# Mutating a nanobody against a DUF2007 domain

A glutamate sits on a strand of the target, a DUF2007 domain-containing protein from the Terrabacteria group. Beside it, a phenylalanine and a helix bearing leucine and valine form a nonpolar surface that leads toward the C-terminal tail. The binder was a 119-residue nanobody, numbered sequentially along its chain. All structures and outcomes below are computed predictions that have not been checked by experiment.

Target sequence: MARPKTLVAAAEFDDRSQAEEAWALLNDAGIPANVETDPGPLGRRVVSRVFVHRRDLDEAQRVLTPYVTGLG

Starting nanobody: QVKLQESGGGLVQPGESLTLSCAVSVRDFSLYALGWYRQAPGKQREMVASISKNNIRIYLDSVKGRFTVSRDNTKNTVKLQMNSLKPEDTAIYYCNAIRKLGDTVSEYWGQGTQVTVSS

A model of the two together, with the target as the first chain:
């Protein structure tokens, strides 16, 4: 099933557990989110992403910025 | 003395690609979050892409799918691959490095490199 066009990645991760931590932060902030892990066919790296609705993207990135920079 | 030096900017046609690179002369580079910011004339500086010490990546929505940030902790570099460039990507691009150690925040900026996408 194709991903809805209104969902956008708020962040990318090499490790699914990091994406799940980001999901938890967004959930605590009241921002609905999904975690997806893309399989890496034939030498491609696996990438995990946390998706939010496009209207929530700016707020989601503000919530995640301290987690990403280590400043929060 | 800390120095961030951007390179790779230039003048290109719409749809072309550029790779920006930033050499970051800090101790313990692997502990820094790195980022690329841009500022066009008359506009506020905006974050384009950031990459944490743990490789978590955040992008400005308008560059998603076109730009890719990466870091090389052995060469102390952060790069921005910019594909499918558009005139609205024209700006001075700045490299940023930031770290928190206890209560101390260390933040450094490069001098910028011009990217111009002509019509």
């Amino acid at each position: 099933m194709a991903r809805p066009k209104t969902l956008v990645a708020a962040a990318e991760f090499d490790d699914r557990s990091q994406a799940e931590e980001a999901w938890a932060l967004l959930n605590d902030a009241g921002i609905p989110a999904n975690v997806e892990t893309d399989p890496g066919p034939l030498g491609r790296r696996v990438v995990s992403r946390v998706f939010v609705h496009r209207r929530d993207l700016d707020e989601a990135q503000r919530v995640l910025t301290p987690y990403v920079t280590g400043l929060g | 003395q800390v120095k961030l030096q951007e390179s790779g900017g230039g003048l290109v046609q719409p749809g072309e690609s550029l790779t920006l690179s930033c050499a970051v002369s800090v101790r313990d580079f692997s502990l820094y979050a790195l980022g690329w910011y841009r500022q066009a004339p008359g506009k506020q500086r905006e974050m384009v892409a950031s990459i944490s010490k743990n490789n978590i990546r955040i992008y400005l929505d308008s560059v998603k799918g076109r730009f890719t940030v990466s870091r090389d902790n052995t060469k102390n570099t952060v790069k921005l691959q910019m594909n499918s460039l558009k005139p609205e990507d024209t700006a001075i691009y700045y490299c940023n490095a930031i770290r928190k150690l206890g209560d101390t925040v260390s933040e450094y900026w490069g001098q910028g490199t011009q990217v111009t996408v002509s019509s």

In the starting model, CDR2 lay against the target's strand and neighbouring helices, while CDR3 touched the tail. Each round introduced a pair of binder mutations into the running best, initially this design.

## 1. S52N and Y59H

Both mutations fell in CDR2, where Ser52 rested against the target's Val68 and the backbone of Tyr59 hydrogen-bonded to the target's Gln61. The pair was predicted to weaken binding greatly. No reliable pose emerged, leaving the cause open, although a polar amide may be a poor neighbour for valine.

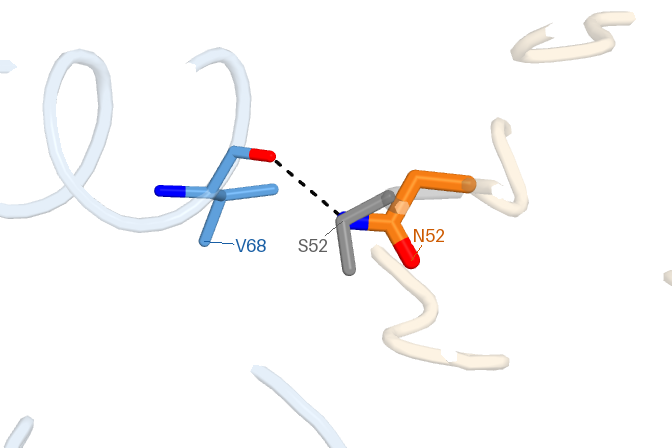
S52N near the target's Val68, with the old side chain in gray, the new one in orange and target residues in blue. Each close-up shows one of several predicted models, with close polar atoms joined by dashes; the text follows the consensus of the predictions, so the two can differ.

## 2. I58P and I98T

Ile58 in CDR2 contacted the target's Ala11, Gln61 and Val68, and Ile98 in CDR3 met the target's Leu71. The variant was predicted to bind far worse. It could not be placed with confidence. Both mutations reduced nonpolar bulk, and proline may also have distorted the backbone next to the binder's Arg57, which paired with the target's strand.

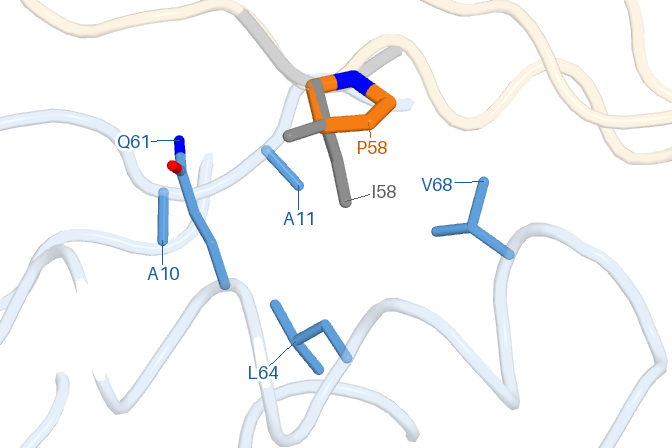
I58P laid onto the earlier design's pose, with the target's Ala10, Ala11, Gln61, Leu64 and Val68.

## 3. S52H and I98V

This round replaced Ser52, beside the target's Val68, and shortened Ile98, beside the target's Leu71. The predicted effect was strongly negative. With the pose uncertain, a polar ring against valine and looser packing on leucine both remained possible causes.

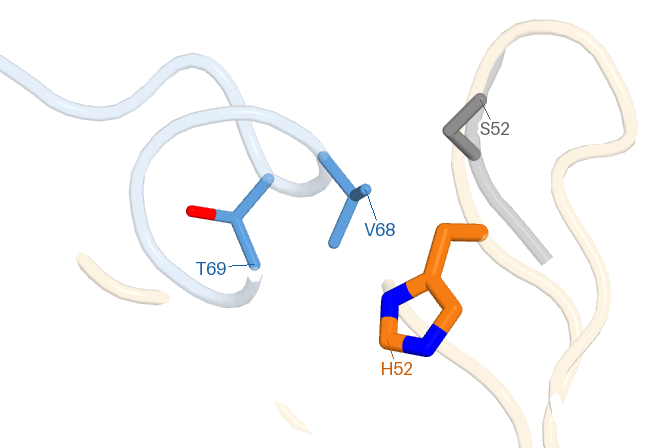
S52H with the target's Val68 and Thr69.

## 4. N54F and R57K

Asn54 in CDR2 only grazed the target's Gln18. Arg57 shared a backbone hydrogen bond with the target's Glu12, lay against it, and formed salt bridges with Glu12 and Asp14. The mutations were predicted to be highly deleterious, and no dependable pose was found. Lysine keeps the charge but lacks arginine's broad, multiply bonding guanidinium group; the bulky phenylalanine may also have fitted poorly.

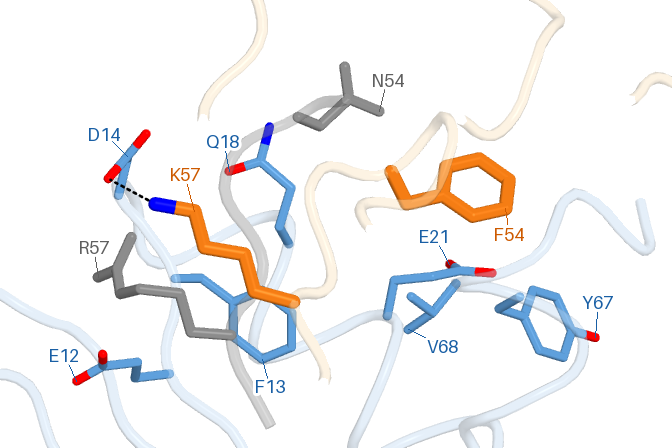
R57K and N54F with the target's Glu12, Phe13, Asp14, Gln18, Glu21, Tyr67 and Val68.

## 5. N55S and Y59L

Asn55 in CDR2 hydrogen-bonded to the target's Asp14, as Tyr59 did through its backbone to the target's Gln61. This variant was expected to be a much weaker binder. Its position on the target was unresolved. Serine may be too short to reach the aspartate, whereas the backbone bond offered no obvious reason to need tyrosine.

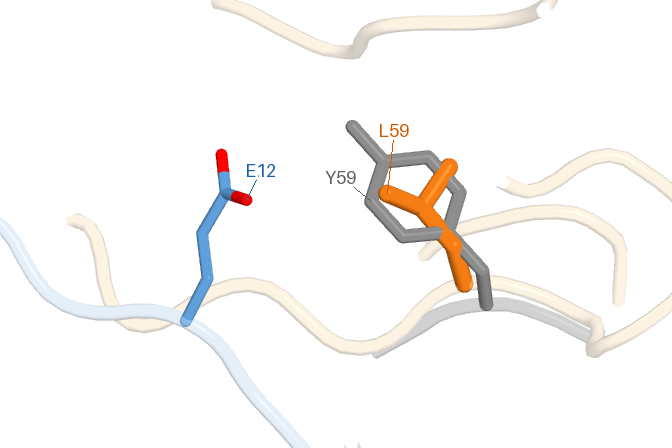
Y59L with the target's Glu12.

## 6. N55H and K100N

Here the mutations replaced Asn55, the partner of the target's Asp14, and Lys100 in CDR3, which lay on the target's Leu71. They were predicted to weaken binding. His55 only brushed the target's Glu12 and Asp14, while Asn100 met the target's Gly70. The binder's Lys53 gained contact with the terminal Gly72, but its Ile98 and Val105 left Leu71. Losing the hydrogen bond and the leucine packing plausibly outweighed the new glycine contacts.

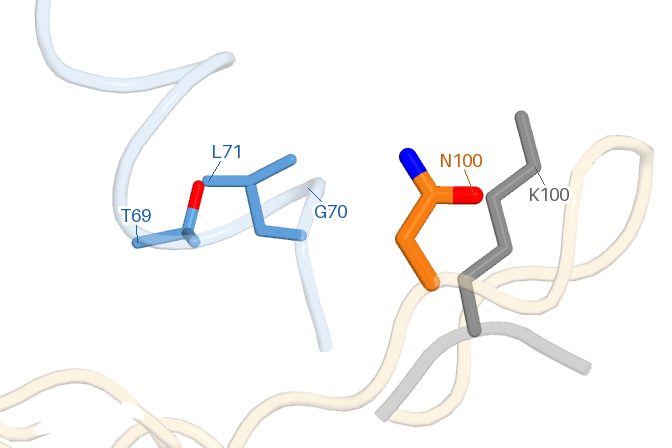
K100N with the target's Thr69, Gly70 and Leu71.

## 7. N54A and I58M

Asn54 lightly touched the target's Gln18, and Ile58 sat among the target's Ala11, Gln61 and Val68. The pair was predicted to strengthen binding and became the running best. Ala54 remained marginal, and the binder's Ile56 lost contact with the target's Tyr67. Met58 kept isoleucine's partners and also reached the target's Leu64. Its longer, flexible chain may fill the space between strand and helix better, though the mutations were not tested separately.

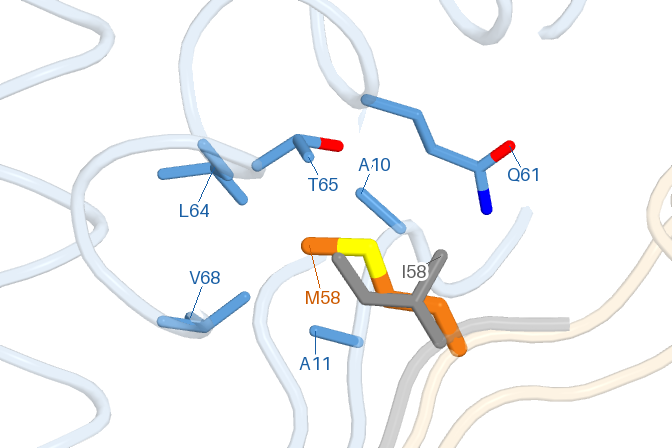
I58M with the target's Ala10, Ala11, Gln61, Leu64, Thr65 and Val68.

## 8. S52F and I56V

Ser52 touched the target's Val68, while Ile56 in CDR2 spanned the target's Phe13, Gln18 and Val68. The predicted effect was positive, so both mutations joined Ala54 and Met58 in the running best. Phe52 lay on Val68, and Val56 retained Phe13 and Val68 but not Gln18. The binder's Ala54 now met the target's Leu71, which its Ile98 and Lys100 released; Ala33 in CDR1 left the target's Thr69. A larger nonpolar side chain paired with a smaller one may have seated CDR2 more snugly.

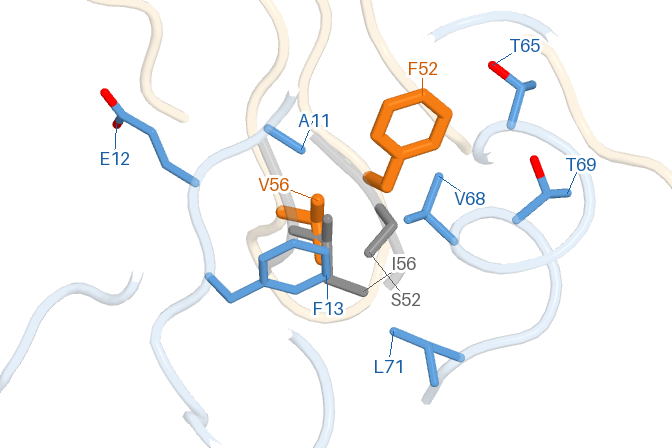
I56V and S52F with the target's Ala11, Glu12, Phe13, Thr65, Val68, Thr69 and Leu71.

## 9. K53S and V56N

In the running best, Lys53 in CDR2 lay against the target's Leu71 and hydrogen-bonded to its backbone. Val56 contacted the target's Phe13 and Val68. The variant was predicted to bind much worse and had no trustworthy pose. Serine probably could not reach the tail, and asparagine would put a polar group on a nonpolar patch.

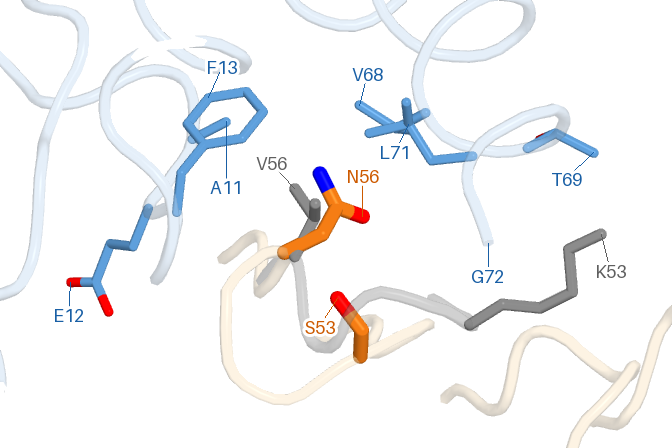
V56N and K53S laid onto the earlier design's pose, with the target's Ala11, Glu12, Phe13, Val68, Thr69, Leu71 and Gly72.

## 10. F52W and V56M

Phe52 and Val56, both touching the target's Val68 and the latter also Phe13, were enlarged together. Binding was predicted to weaken sharply. The pose shifted: Trp52 moved to the target's Thr65 and Pro66, and Met56 to its Ala11, Phe13 and Leu64. The binder's Ala54 exchanged the target's Leu71 for Gln18, and its Lys100 met the target's Tyr67, bonding to the backbone. The combined bulk apparently displaced both side chains from Val68.

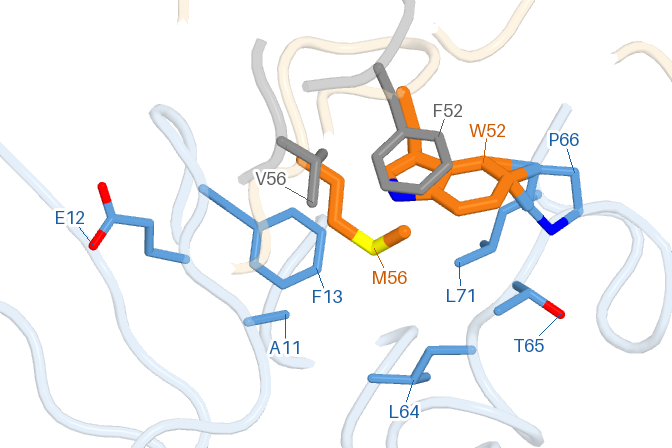
V56M and F52W with the target's Ala11, Glu12, Phe13, Leu64, Thr65, Pro66 and Leu71.

## 11. V56I and M58I

Starting residues were restored at Val56, which touched the target's Phe13 and Val68, and Met58, which now touched the target's Ala11, Gln61 and Leu64. The double reversion was predicted to be strongly deleterious. No convincing pose remained. Since the starting design accommodated both isoleucines, their fit may depend on neighbours such as the binder's Phe52.

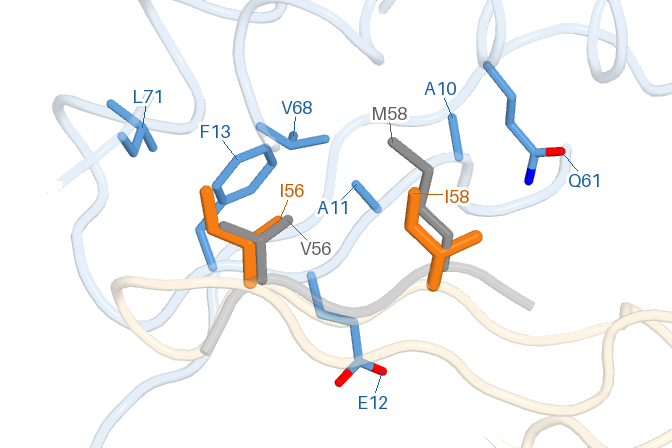
V56I and M58I with the target's Ala10, Ala11, Glu12, Phe13, Gln61, Val68 and Leu71.

## 12. V56I and R57K

The mutations altered Val56, on the target's Phe13 and Val68, and Arg57, salt-bridged to the target's Glu12 and Asp14. A weaker binder was expected. Ile56 kept valine's partners, but Lys57 retained only the backbone bond to Glu12. The binder's Asn55 gained packing against Asp14, and its Ala54 left the target's Leu71. The missing salt bridges suggested that positive charge alone could not replace arginine, although isoleucine may have contributed.

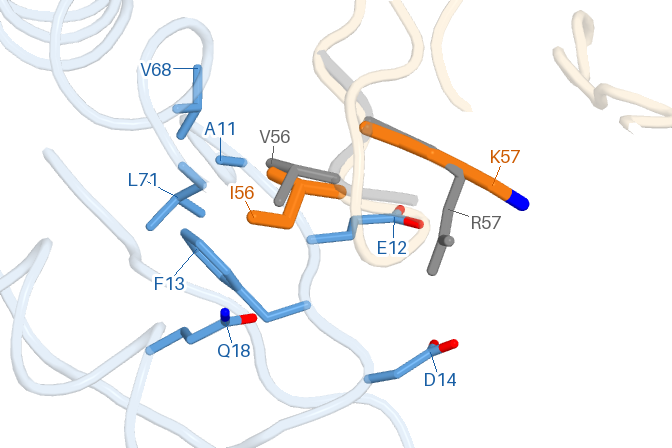
V56I and R57K with the target's Ala11, Glu12, Phe13, Asp14, Gln18, Val68 and Leu71.

## 13. V56I and Y59R

Val56, against the target's Phe13 and Val68, was changed alongside Tyr59, which now leaned on the target's Glu12 while keeping its backbone bond to Gln61. The predicted effect was large and negative, with no well-defined pose. Because Ile56 had allowed a pose in round 12, losing the tyrosine ring may have mattered, even with arginine offered near a glutamate.

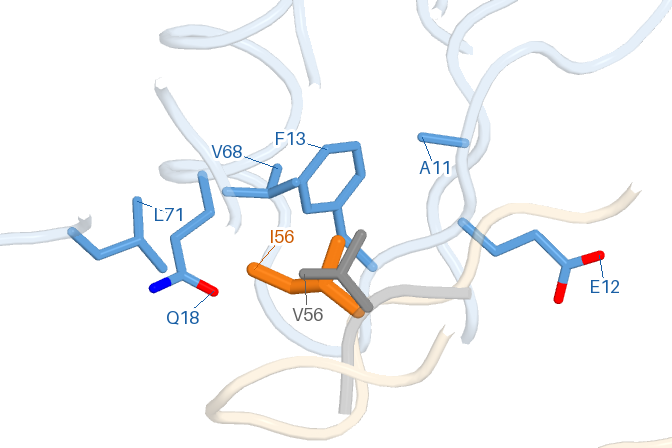
V56I with the target's Ala11, Glu12, Phe13, Gln18, Val68 and Leu71.

## 14. N55H and R57N

Asn55 and Arg57 both engaged the target's Asp14, and Arg57 also held the target's Glu12. Their replacement was predicted to weaken binding severely. The complex could not be modelled reliably. Short, neutral asparagine cannot form salt bridges, and His55 had missed the hydrogen bond in round 6, so the acidic pair was probably left without side-chain partners.

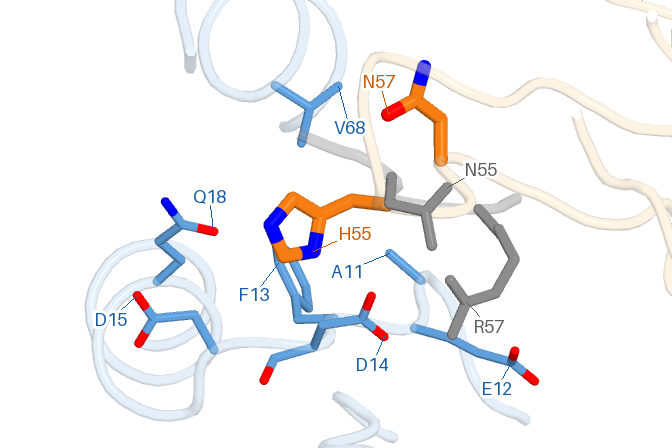
R57N and N55H laid onto the earlier design's pose, with the target's Ala11, Glu12, Phe13, Asp14, Asp15, Gln18 and Val68.

## 15. F52S and A54N

Phe52, on the target's Val68, and Ala54, on the target's Leu71, reverted to their starting residues. The variant was predicted to bind worse. Ser52 still touched Val68, while Asn54 merely skimmed the target's Gln18. The binder's Ala33 regained the target's Thr69, its Ile98 regained Leu71, and its Lys100 bonded to the Leu71 backbone. These contacts evidently did not compensate, suggesting that Phe52, Ala54 or both were useful.

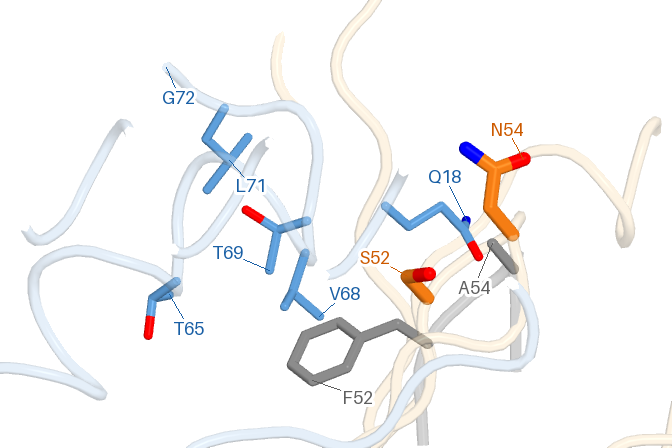
F52S and A54N with the target's Gln18, Thr65, Val68, Thr69, Leu71 and Gly72.

## 16. A54I and V56A

Ala54, beside the target's Leu71, was enlarged, and Val56, beside the target's Phe13 and Val68, was trimmed. The combination was predicted to be highly deleterious. Ala56 kept valine's partners, while Ile54 left Leu71 for the target's Phe13, Gln18, Tyr67 and Val68. The contacts alone did not explain the size of the loss, although alanine may have filled its site poorly.

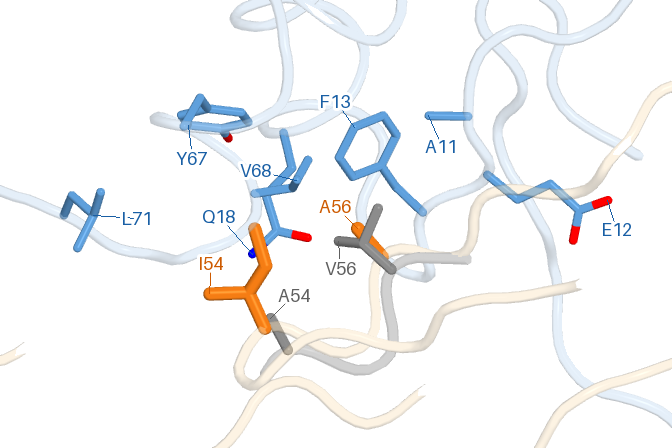
V56A and A54I with the target's Ala11, Glu12, Phe13, Gln18, Tyr67, Val68 and Leu71.

## What the predictions favor

The best design overall came from round 8 and carried S52F, N54A, I56V and I58M. It had a confidently modelled interface and was predicted to bind far better than the starting nanobody.

Final nanobody: QVKLQESGGGLVQPGESLTLSCAVSVRDFSLYALGWYRQAPGKQREMVASIFKANVRMYLDSVKGRFTVSRDNTKNTVKLQMNSLKPEDTAIYYCNAIRKLGDTVSEYWGQGTQVTVSS

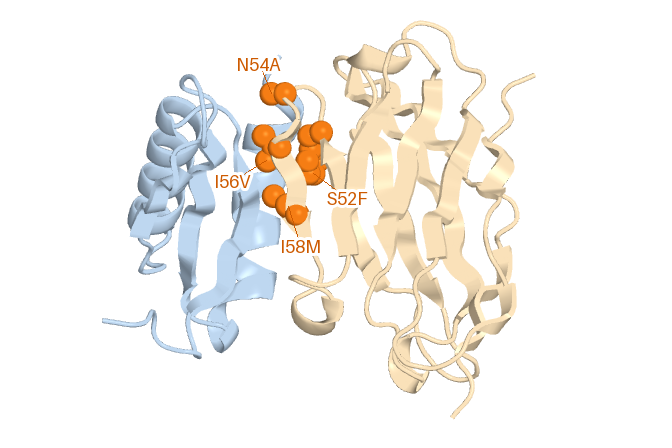
The final complex, with the target in pale blue, the binder in pale orange and side chains that differ from the start as orange spheres.

CDR2 carried most of the modelled interface. At the target's acidic Glu12 and Asp14, the predictions favored Arg57, with its backbone pairing and salt bridges, and Asn55 as a hydrogen-bond partner. Tyr59 bridged the target's Glu12 and Gln61. Two framework residues, never mutated, added salt bridges: Asp61 to the target's Arg54, and Lys64 to the target's Glu12, albeit near the like charge of its Arg49.

On the nonpolar surface, the predictions favored closely matched sizes: Phe52 on the target's Val68, compact Val56 between its Phe13 and Val68, and flexible Met58 reaching its Leu64. Long Lys53 and small Ala54 held the target's Leu71.

As every mutation came in a pair, individual preferences remain inferences. The predictions argued against replacing the binder's Arg57, even with lysine, or its Asn55 or Tyr59. They also disfavored bulk at binder position 54, asparagine or histidine at 52, a polar or very small residue at 56, proline at 58, and enlarging Phe52 and Val56 together.